Mutating a minibinder against a staphylococcal MerR family regulator

The starting design was an 87-residue minibinder that lay with its third helix across a MerR family transcriptional regulator from Staphylococcus, while its second helix and a loop touched one edge of the site. Every structure and every effect on binding described here was computed, not measured.

Target sequence, possibly a single domain of the protein: MLNHGYFTPNEVSKVTSVSTRTLRYYHEIGLLVPSYIDANGYRYYHSQDITKLQTILFLRQLNLSLENIQDYFQQSITDKNAILEENYAQIIHQRNHLNQIIDYLNHHLINHRNEEINMDKFNQFDVNEQYDKEAALKYGDTDYYQSYKDNRTQWFYNKLD

Starting binder: MKKIKLSEKNLKYIEKQAEEIKKKDFGDSEFGKKKQKLANETAKDYEEAKNKSFKSEEKGSMYLQAIKNDYKEMLEDIEKEEKEKNS

Predicted complex (target, then binder):
Amino acid sequence: MLNHGYFTPNEVSKVTSVSTRTLRYYHEIGLLVPSYIDANGYRYYHSQDITKLQTILFLRQLNLSLENIQDYFQQSITDKNAILEENYAQIIHQRNHLNQIIDYLNHHLINHRNEEINMDKFNQFDVNEQYDKEAALKYGDTDYYQSYKDNRTQWFYNKLD
Amino acid sequence: MKKIKLSEKNLKYIEKQAEEIKKKDFGDSEFGKKKQKLANETAKDYEEAKNKSFKSEEKGSMYLQAIKNDYKEMLEDIEKEEKEKNS
């Protein structure tokens, strides 16, 4: 049975690092249904099931809820891409925010190591964090966004300008 | 569609299965420790299942059977590895 393109939950777990408990849960909610269940209730997954699982795990990394992932599989290719584009932009914003943190830490550790960190300067960027997502998504390659990178304090007060 | 809690029959089944698993002593060898870890995780899965709600009694029973079947498969896999290493 195993040698005919079917995998047990334990075998899927070893390859994907997803626990058998998670596989039971995905089966329970209908997100990932084993291709075959024998008379005794033993579950078997086909290779396309493993591919779908890998897609589910990727979409979880984009912070989609399990409900949203179920909906995703029902969408047209156009609507799937719209979902991916929205999450791509959010990931880019998160990366840029982490880069700002890295830049601050690097500057502090190189130039101000004998001082405490200055949270007032760092927090000026944090106060505008919610507004930065939309501005960065809309104006990422514009003169406004480049001006923001050069003048962090002004950006906090005029982020949509 | 409303979800339902596990029946009294299924709750008694869980208690019996969890107790049987907890009673086993797999020893302190490398493979004994693997089997004990599996047993502890399976008992936890049964305990968590007590609080789950299901679309039907049948779905609840299938979920509990899956816990048992996964435990048996993984235990057999550990025991096969043990025999291969000791032969």
């Amino acid at each position: 049975m195993l040698n005919h393109g079917y995998f047990t939950p334990n075998e899927v777990s070893k390859v994907t690092s997803v626990s058998t408990r998670t596989l039971r849960y995905y089966h329970e909610i209908g997100l990932l249904v084993p291709s075959y269940i024998d008379a005794n209730g033993y579950r078997y997954y086909h290779s396309q099931d493993i591919t779908k699982l890998q897609t589910i795990l990727f979409l979880r990394q984009l912070n989609l809820s399990l409900e949203n992932i179920q909906d995703y599989f029902q969408q047209s290719i156009t609507d799937k891409n719209a979902i991916l584009e929205e999450n791509y932009a959010q990931i880019i914003h998160q990366r840029n925010h982490l880069n700002q943190i890295i830049d601050y830490l690097n500057h502090h550790l190189i130039n101000h190591r004998n001082e405490e960190i200055n949270m007032d300067k760092f927090n000026q960027f944090d106060v505008n964090e919610q507004y930065d997502k939309e501005a960065a998504l809309k104006y990422g390659d514009t003169d406004y966004y480049q001006s923001y990178k050069d003048n962090r304090t002004q950006w906090f007060y005029n982020k949509l300008d | 569609m409303k979800k339902i809690k596990l029946s009294e029959k299924n709750l008694k089944y869980i208690e019996k299965q969890a107790e049987e698993i907890k009673k086993k002593d797999f020893g302190d060898s490398e493979f004994g420790k693997k089997k004990q870890k599996l047993a502890n995780e399976t008992a936890k899965d049964y305990e968590e299942a007590k609080n789950k709600s299901f679309k039907s009694e049948e779905k609840g029973s299938m979920y509990l059977q899956a816990i048992k079947n996964d435990y048996k498969e993984m235990l057999e896999d550990i025991e096969k590895e043990e025999k291969e290493k000791n032969s």

Residues below belong to the binder unless marked as the target's. On helix 2, D45 formed a salt bridge with target R24, as E48 did with target R21. In the loop, K52 paired with target E28 and F54 rested against it. On helix 3, Y63, A66 and I67 gathered around target R24, while N69 hydrogen-bonded to the backbone of target N40 and G41. D70 formed salt bridges with target R24 and R43, and E73, M74 and D77 covered the target's T8, N10, K14 and T20.

1. The first variant carried N69Q, at a helix 3 asparagine that bonded to the backbone of target N40 and G41 and leaned on target Y42. Looking at this mutation, the predicted binding verdict was favorable, and it became the running best. Q69 bonded instead to the backbone of target R43 and lay against target P9 and Y42. Glutamine offers the same amide on a longer arm, which probably brought a better-placed partner within reach.

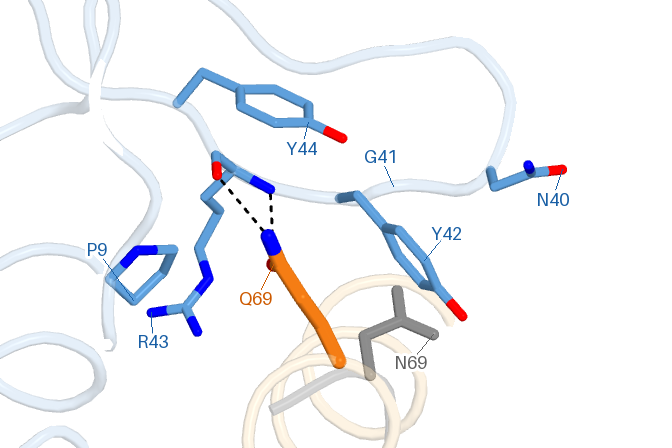
Close-up of N69Q, with the old side chain in gray, the new one in orange and target residues, including P9, Y42 and R43, in blue. Dashes in these pictures mark polar contacts in a single prediction; only those that persist from model to model count as bonds in the text.

2. E48W replaced a salt-bridge partner of target R21, and M74E a methionine resting on target N10. In silico, the pair raised affinity for the target, and both mutations were carried forward. E74 still touched target N10 and added a hydrogen bond to target T20. W48 found no lasting contact, but E41 gained a backbone hydrogen bond with target R21. Glutamate may have suited the polar surface near position 74, although neither mutation was tested alone.

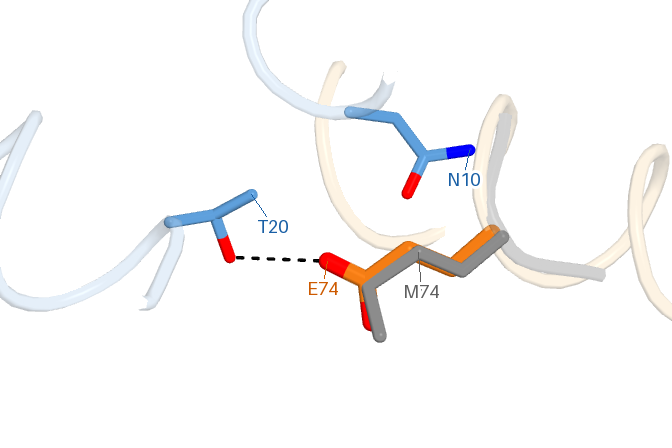
Close-up of M74E with target N10 and T20.

3. E41W changed the helix 2 glutamate that now held target R21 by a salt bridge and a backbone hydrogen bond, while I67Q changed an isoleucine lying against target R24. With these mutations, the binder was predicted to bind far less avidly than the running best. Each new side chain still touched the same arginine, but the polar bonds at position 41 were gone. That loss, or the more polar surface at position 67, could have been responsible.

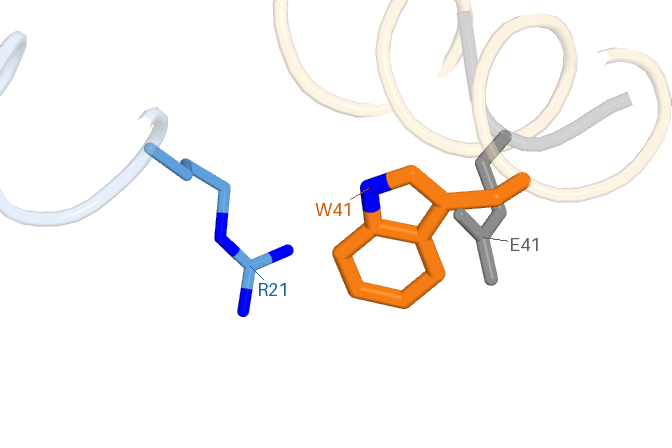
Close-up of E41W with target R21.

4. D45Y came with I67G. D45 had formed salt bridges with target R21 and R24, and I67 had flanked the latter. Here the mutations sharply lowered computed binding. Y45 lay against target R24 without balancing its charge, and G67 hardly reached it. Lost charge pairing was a likely cost, as was glycine, which offers no side chain and tends to loosen a helix.

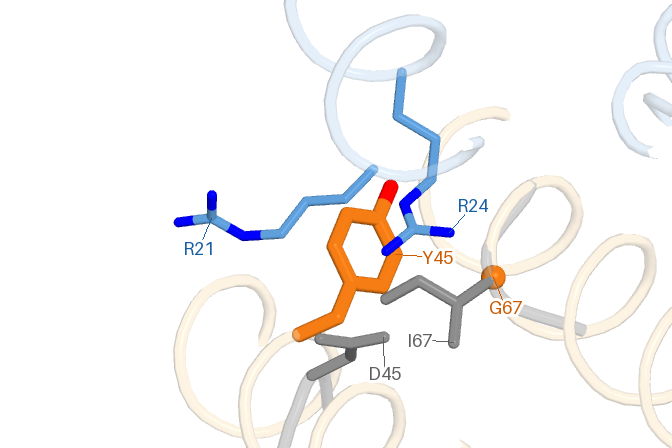
Close-up of D45Y and I67G with target R21 and R24.

5. This variant combined E41I, K68P and E73D, where E41 had bonded to target R21, K68 had grazed target Y42 and E73 had rested on target T8. The modelled verdict on binding was strongly unfavorable. I41 touched target R21 without polar bonds, D73 shifted to target N10, and P68 made no stable contact. Proline lacks the backbone NH that a helix relies on, so it may have distorted helix 3, though its share of the loss was unknown.

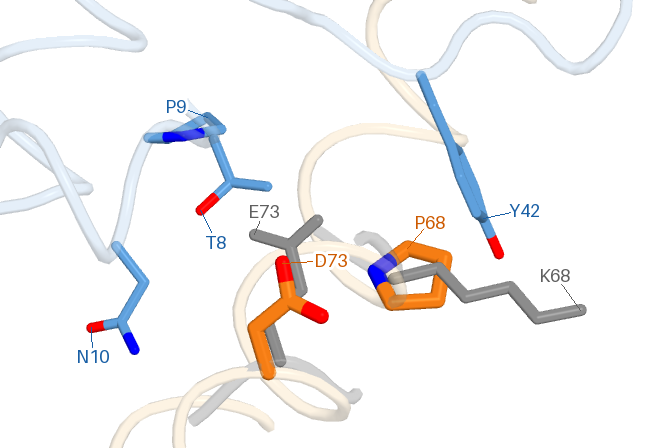
Close-up of E73D and K68P with target T8, P9, N10 and Y42.

6. Q65N shortened a helix 3 residue touching target N40. Alongside it, Q69M replaced the glutamine that hydrogen-bonded to target R43 and lay against target P9 and Y42. In silico, the combination lowered affinity. N65 bonded to the backbone of target N40, but M69 retained only the contact with target Y42. Methionine resembles glutamine in length but has no amide, which suggested that reach alone was not enough at position 69.

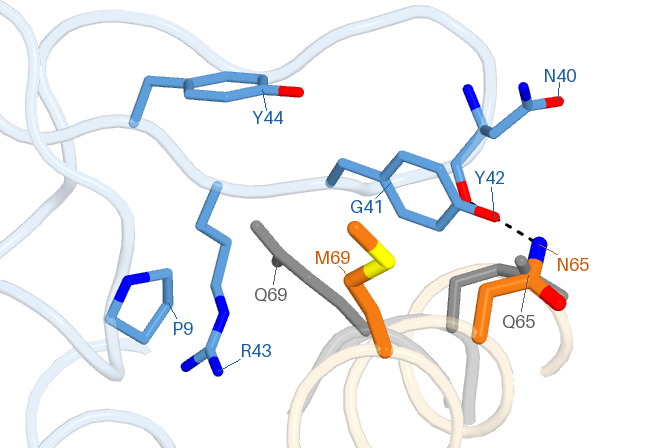
Close-up of Q69M and Q65N with target P9, N40, Y42 and R43.

7. K68H and K72R altered lysines that skimmed target Y42, and Q69R altered the glutamine bonded to target R43. With all three, the binder was expected to hold the target far less avidly. No reliable bound arrangement emerged, so the new contacts could not be read. One plausible cause was repulsion between R69 and target R43, both positively charged.

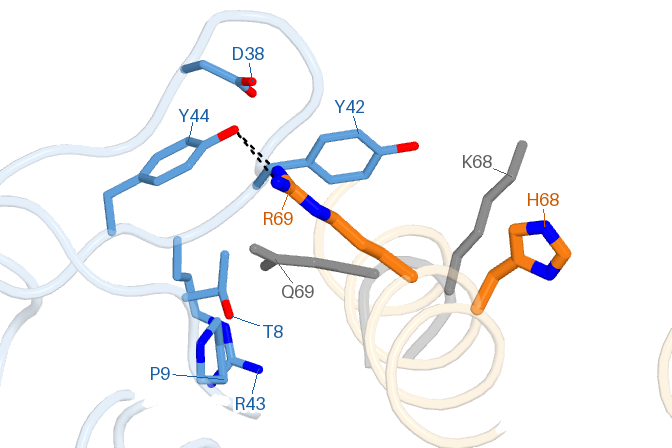
Close-up of Q69R and K68H with target residues including P9, Y42 and R43.

8. Q65V, A66D and D77E all fell on helix 3. Q65 had touched target N40, A66 had sat against target R24 and R43, and D77 had paired with target K14. Here the mutations raised predicted binding, and all three joined the running best. V65 settled against target G41 and Y42. D66 kept the alanine's contacts and added a hydrogen bond to target H27, plus a salt bridge and a backbone hydrogen bond with target R43. E77 held target K14 while also bonding to target N10. An acid beside the target's arginines was an attractive explanation, but the gain belonged to the set as a whole.

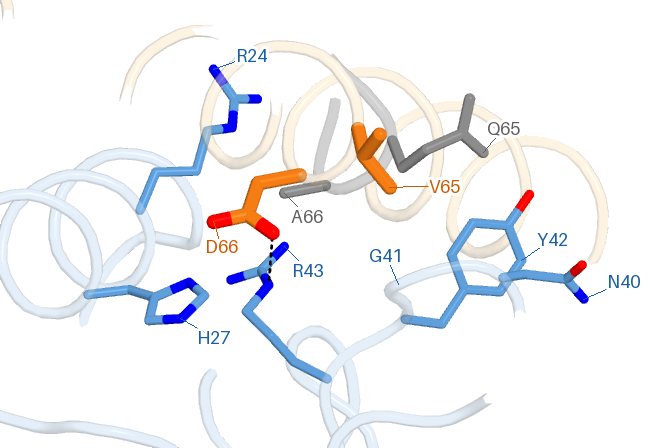
Close-up of A66D and Q65V with target R24, H27, G41, Y42 and R43.

9. D45E lengthened the acid paired with target R21 and R24, and K68M replaced the lysine at the fringe of target Y42. Looking at this pair, the computed verdict was unfavorable. E45 kept the salt bridges, M68 had no persistent partner, and new hydrogen bonds even appeared elsewhere. The contacts did not explain the decline.

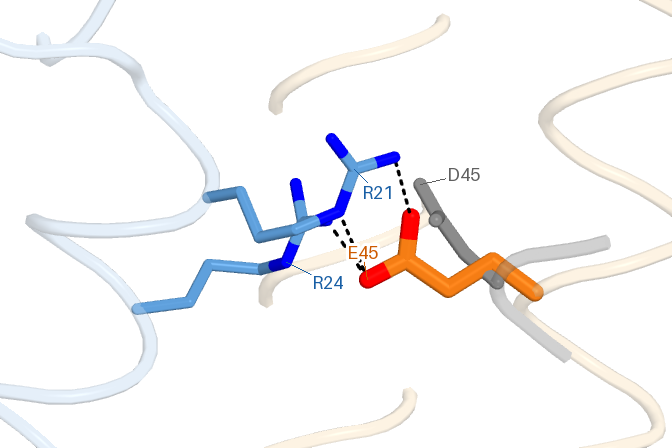
Close-up of D45E with target R21 and R24.

10. The next variant held E41W, D70W and E77N. By now E41 only brushed target R21, whereas D70 formed salt bridges with target R24 and R43, and E77 engaged target N10 and K14. In silico, affinity fell steeply, and the binder could not be placed with confidence. The variant removed three acids facing a basic surface and put a bulky ring at the center of the interface, either of which could have disrupted the fit.

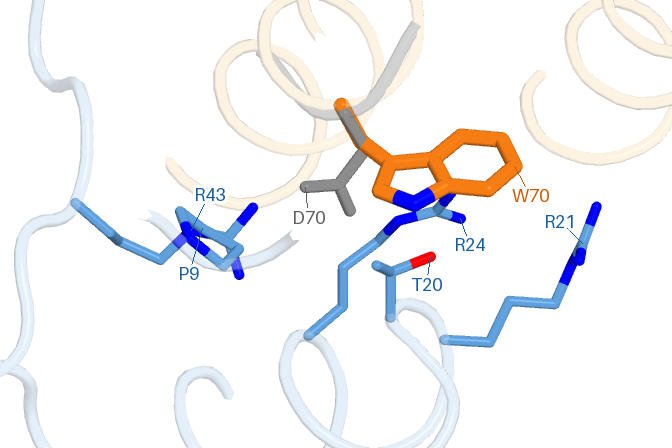
Close-up of D70W, laid onto the earlier design's pose, with target T20, R24 and R43.

11. D70N alone changed the aspartate that touched target T20 and paired with target R24 and R43. With this mutation, the binder was predicted to bind far less avidly, and it had no dependable position on the target. Asparagine nearly matches aspartate in size and shape but is neutral. The result therefore pointed to the negative charge at position 70 as a main support of the interface.

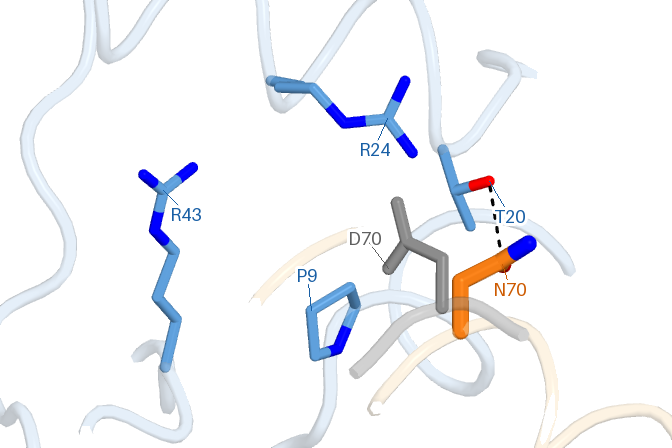
Close-up of D70N with target P9, T20, R24 and R43.

12. K52Q, M62F and E73Y came together. K52 had paired with target E28, while on helix 3 M62 had touched target H27 and E73 target T8. Here the mutations greatly lowered modelled binding. Neither Q52 nor F62 held a steady contact. Y73 stayed on target T8 and bonded to target Y44, but Q69 lost a hydrogen bond to target R43, as did E77 to target N10. The new bond apparently could not repay the losses across the site.

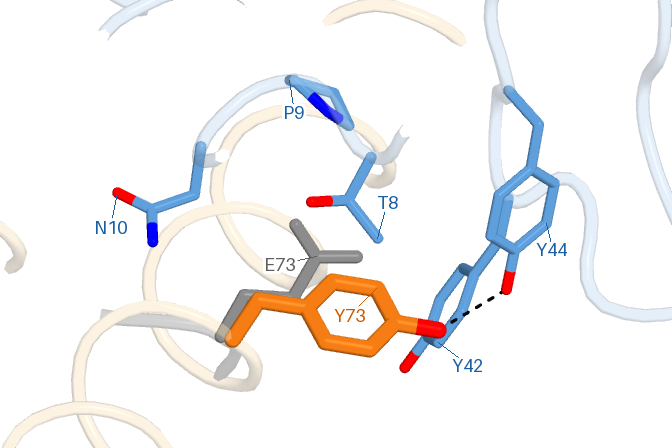
Close-up of E73Y with target residues including T8, N10 and Y44.

13. E41D shortened the helix 2 acid that only just reached target R21. The predicted binding verdict was neutral, and the running best kept E41. D41 was equally marginal, and M62 picked up a contact with target E28. The length of the acid probably mattered little because it now sat at the rim of the interface.

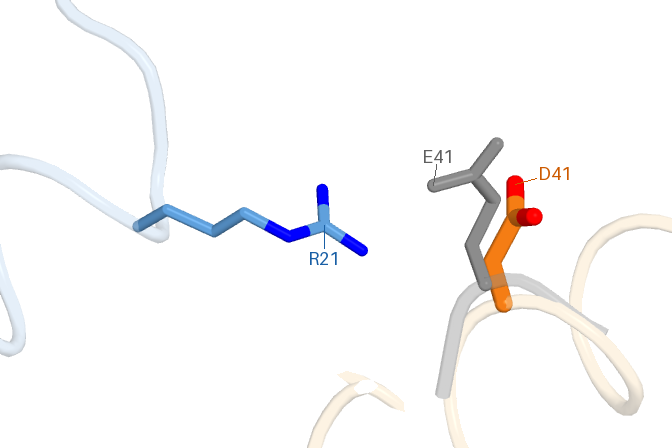
Close-up of E41D with target R21.

14. K59N changed a helix 3 lysine in faint contact with target H27 and E28. In silico, it left affinity about the same, and it was not carried forward. N59 did hydrogen-bond to the backbone of target E28. An exposed hydrogen bond often just replaces one made with water, which may explain the lack of benefit.

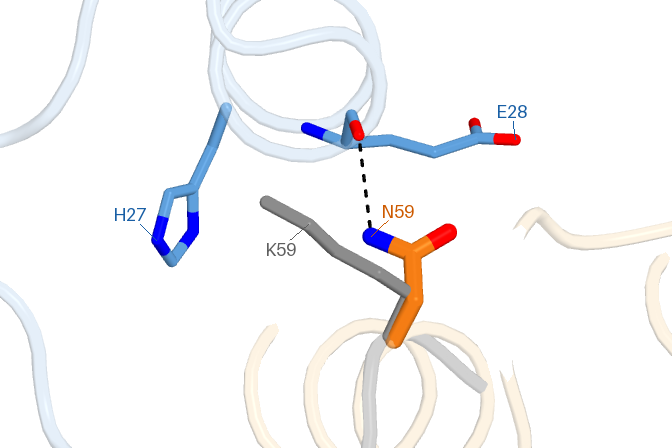
Close-up of K59N with target H27 and E28.

15. D45T replaced the partner of target R21 and R24, and Q69T the residue contacting target P9, Y42 and R43. With these threonines, the binder was expected to bind much less avidly. The complex was too uncertain for contacts to be assigned. Threonine has neither aspartate's charge nor glutamine's reach, and its branched side chain is a poor helix former, so both sites may have suffered.

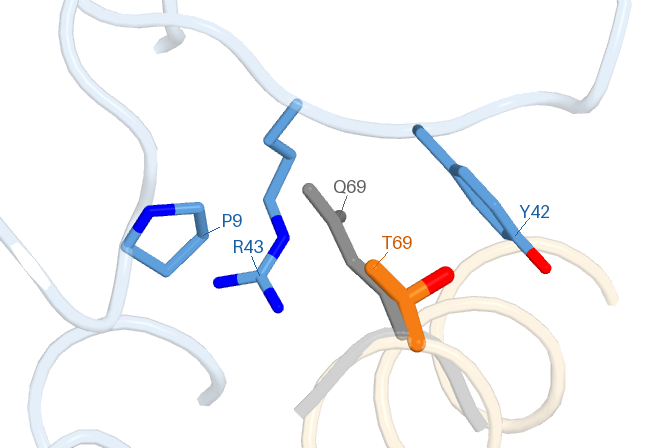
Close-up of Q69T, laid onto the earlier design's pose, with target P9, Y42 and R43.

16. Y63T, V65Y and E73V were spread along helix 3. Y63 had lain against target R24 and E28, V65 against target G41 and Y42, and E73 against target T8. Here the mutations lowered computed binding by a wide margin and left no trustworthy pose. Lost aromatic surface at 63, crowding at 65 and lost charge at 73 were all possible causes that this variant could not separate.

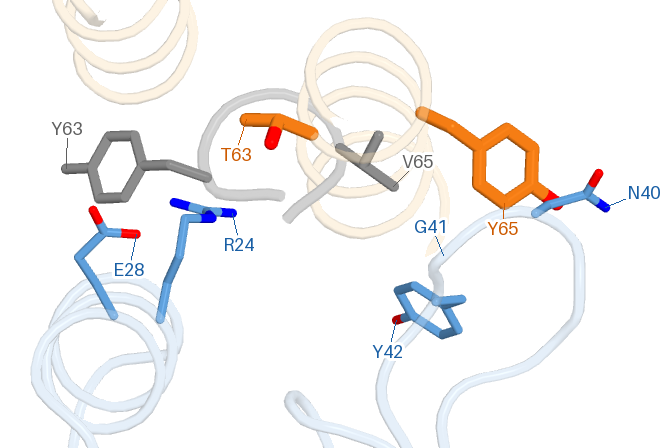
Close-up of V65Y and Y63T with target R24, E28, N40, G41 and Y42.

17. D66S replaced the aspartate bonded to target H27 and R43, and K68R the lysine grazing target Y42. Looking at these mutations, the predicted verdict was unfavorable. S66 still sat against target R24 and R43 but made none of the aspartate's polar bonds, while R68 stayed peripheral. This supported a role for the acid at 66, although contacts also shifted elsewhere and K68R could have contributed.

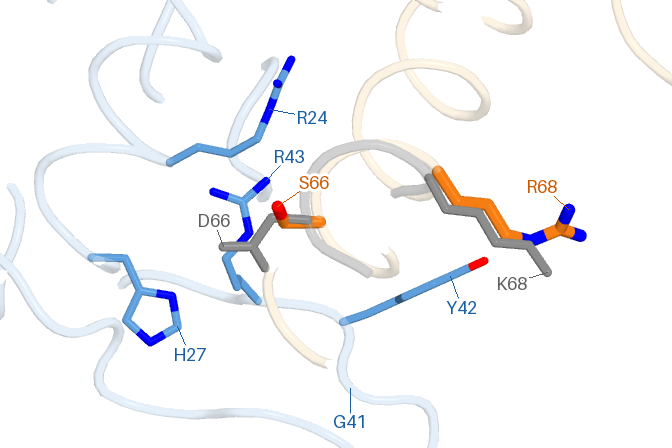
Close-up of D66S and K68R with target R24, H27, Y42 and R43.

The best design overall was variant 8, which carried E48W, Q65V, A66D, N69Q, M74E and D77E. It was predicted to bind far better than the starting design, with a confidently modelled interface.

Final binder: MKKIKLSEKNLKYIEKQAEEIKKKDFGDSEFGKKKQKLANETAKDYEWAKNKSFKSEEKGSMYLVDIKQDYKEELEEIEKEEKEKNS

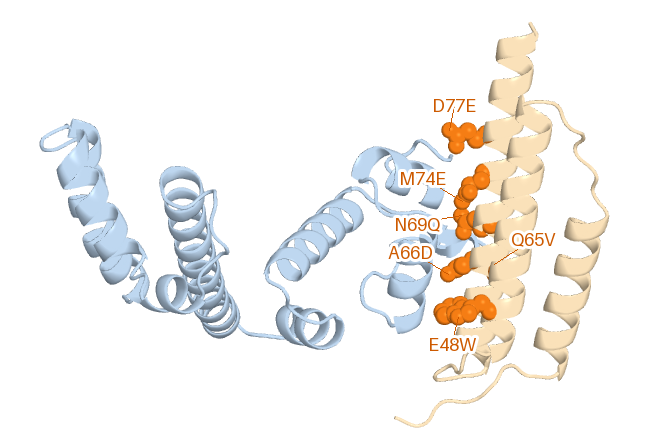
The whole final complex, with the target in pale blue, the binder in pale orange and the side chains that differ from the start as orange spheres.

The predictions favored a binder that met the target's basic surface with well-placed acids. The clearest case was D70, between target R24 and R43, the only central acid tested on its own. Combined mutations also supported aspartate at 45, facing target R21 and R24, and at 66, facing target H27 and R43. Glutamates at 74 and 77, reaching target T20, N10 and K14, arrived in favored combinations. At 69, the predictions preferred glutamine, whose amide reached the backbone of target R43.

Around these polar contacts, the favored design kept the nonpolar surfaces of Y63 and I67 against target R24, M62 against target H27 and the compact V65 against target G41 and Y42, with K52 paired to target E28. Rim positions 41 and 59 tolerated modest polar swaps without gain. Above all, the predictions argued against neutralizing the central acids. With less certainty, because the mutations came in groups, they also argued against bulky rings in place of small interface residues, a positive charge at 69, and proline or glycine within helix 3.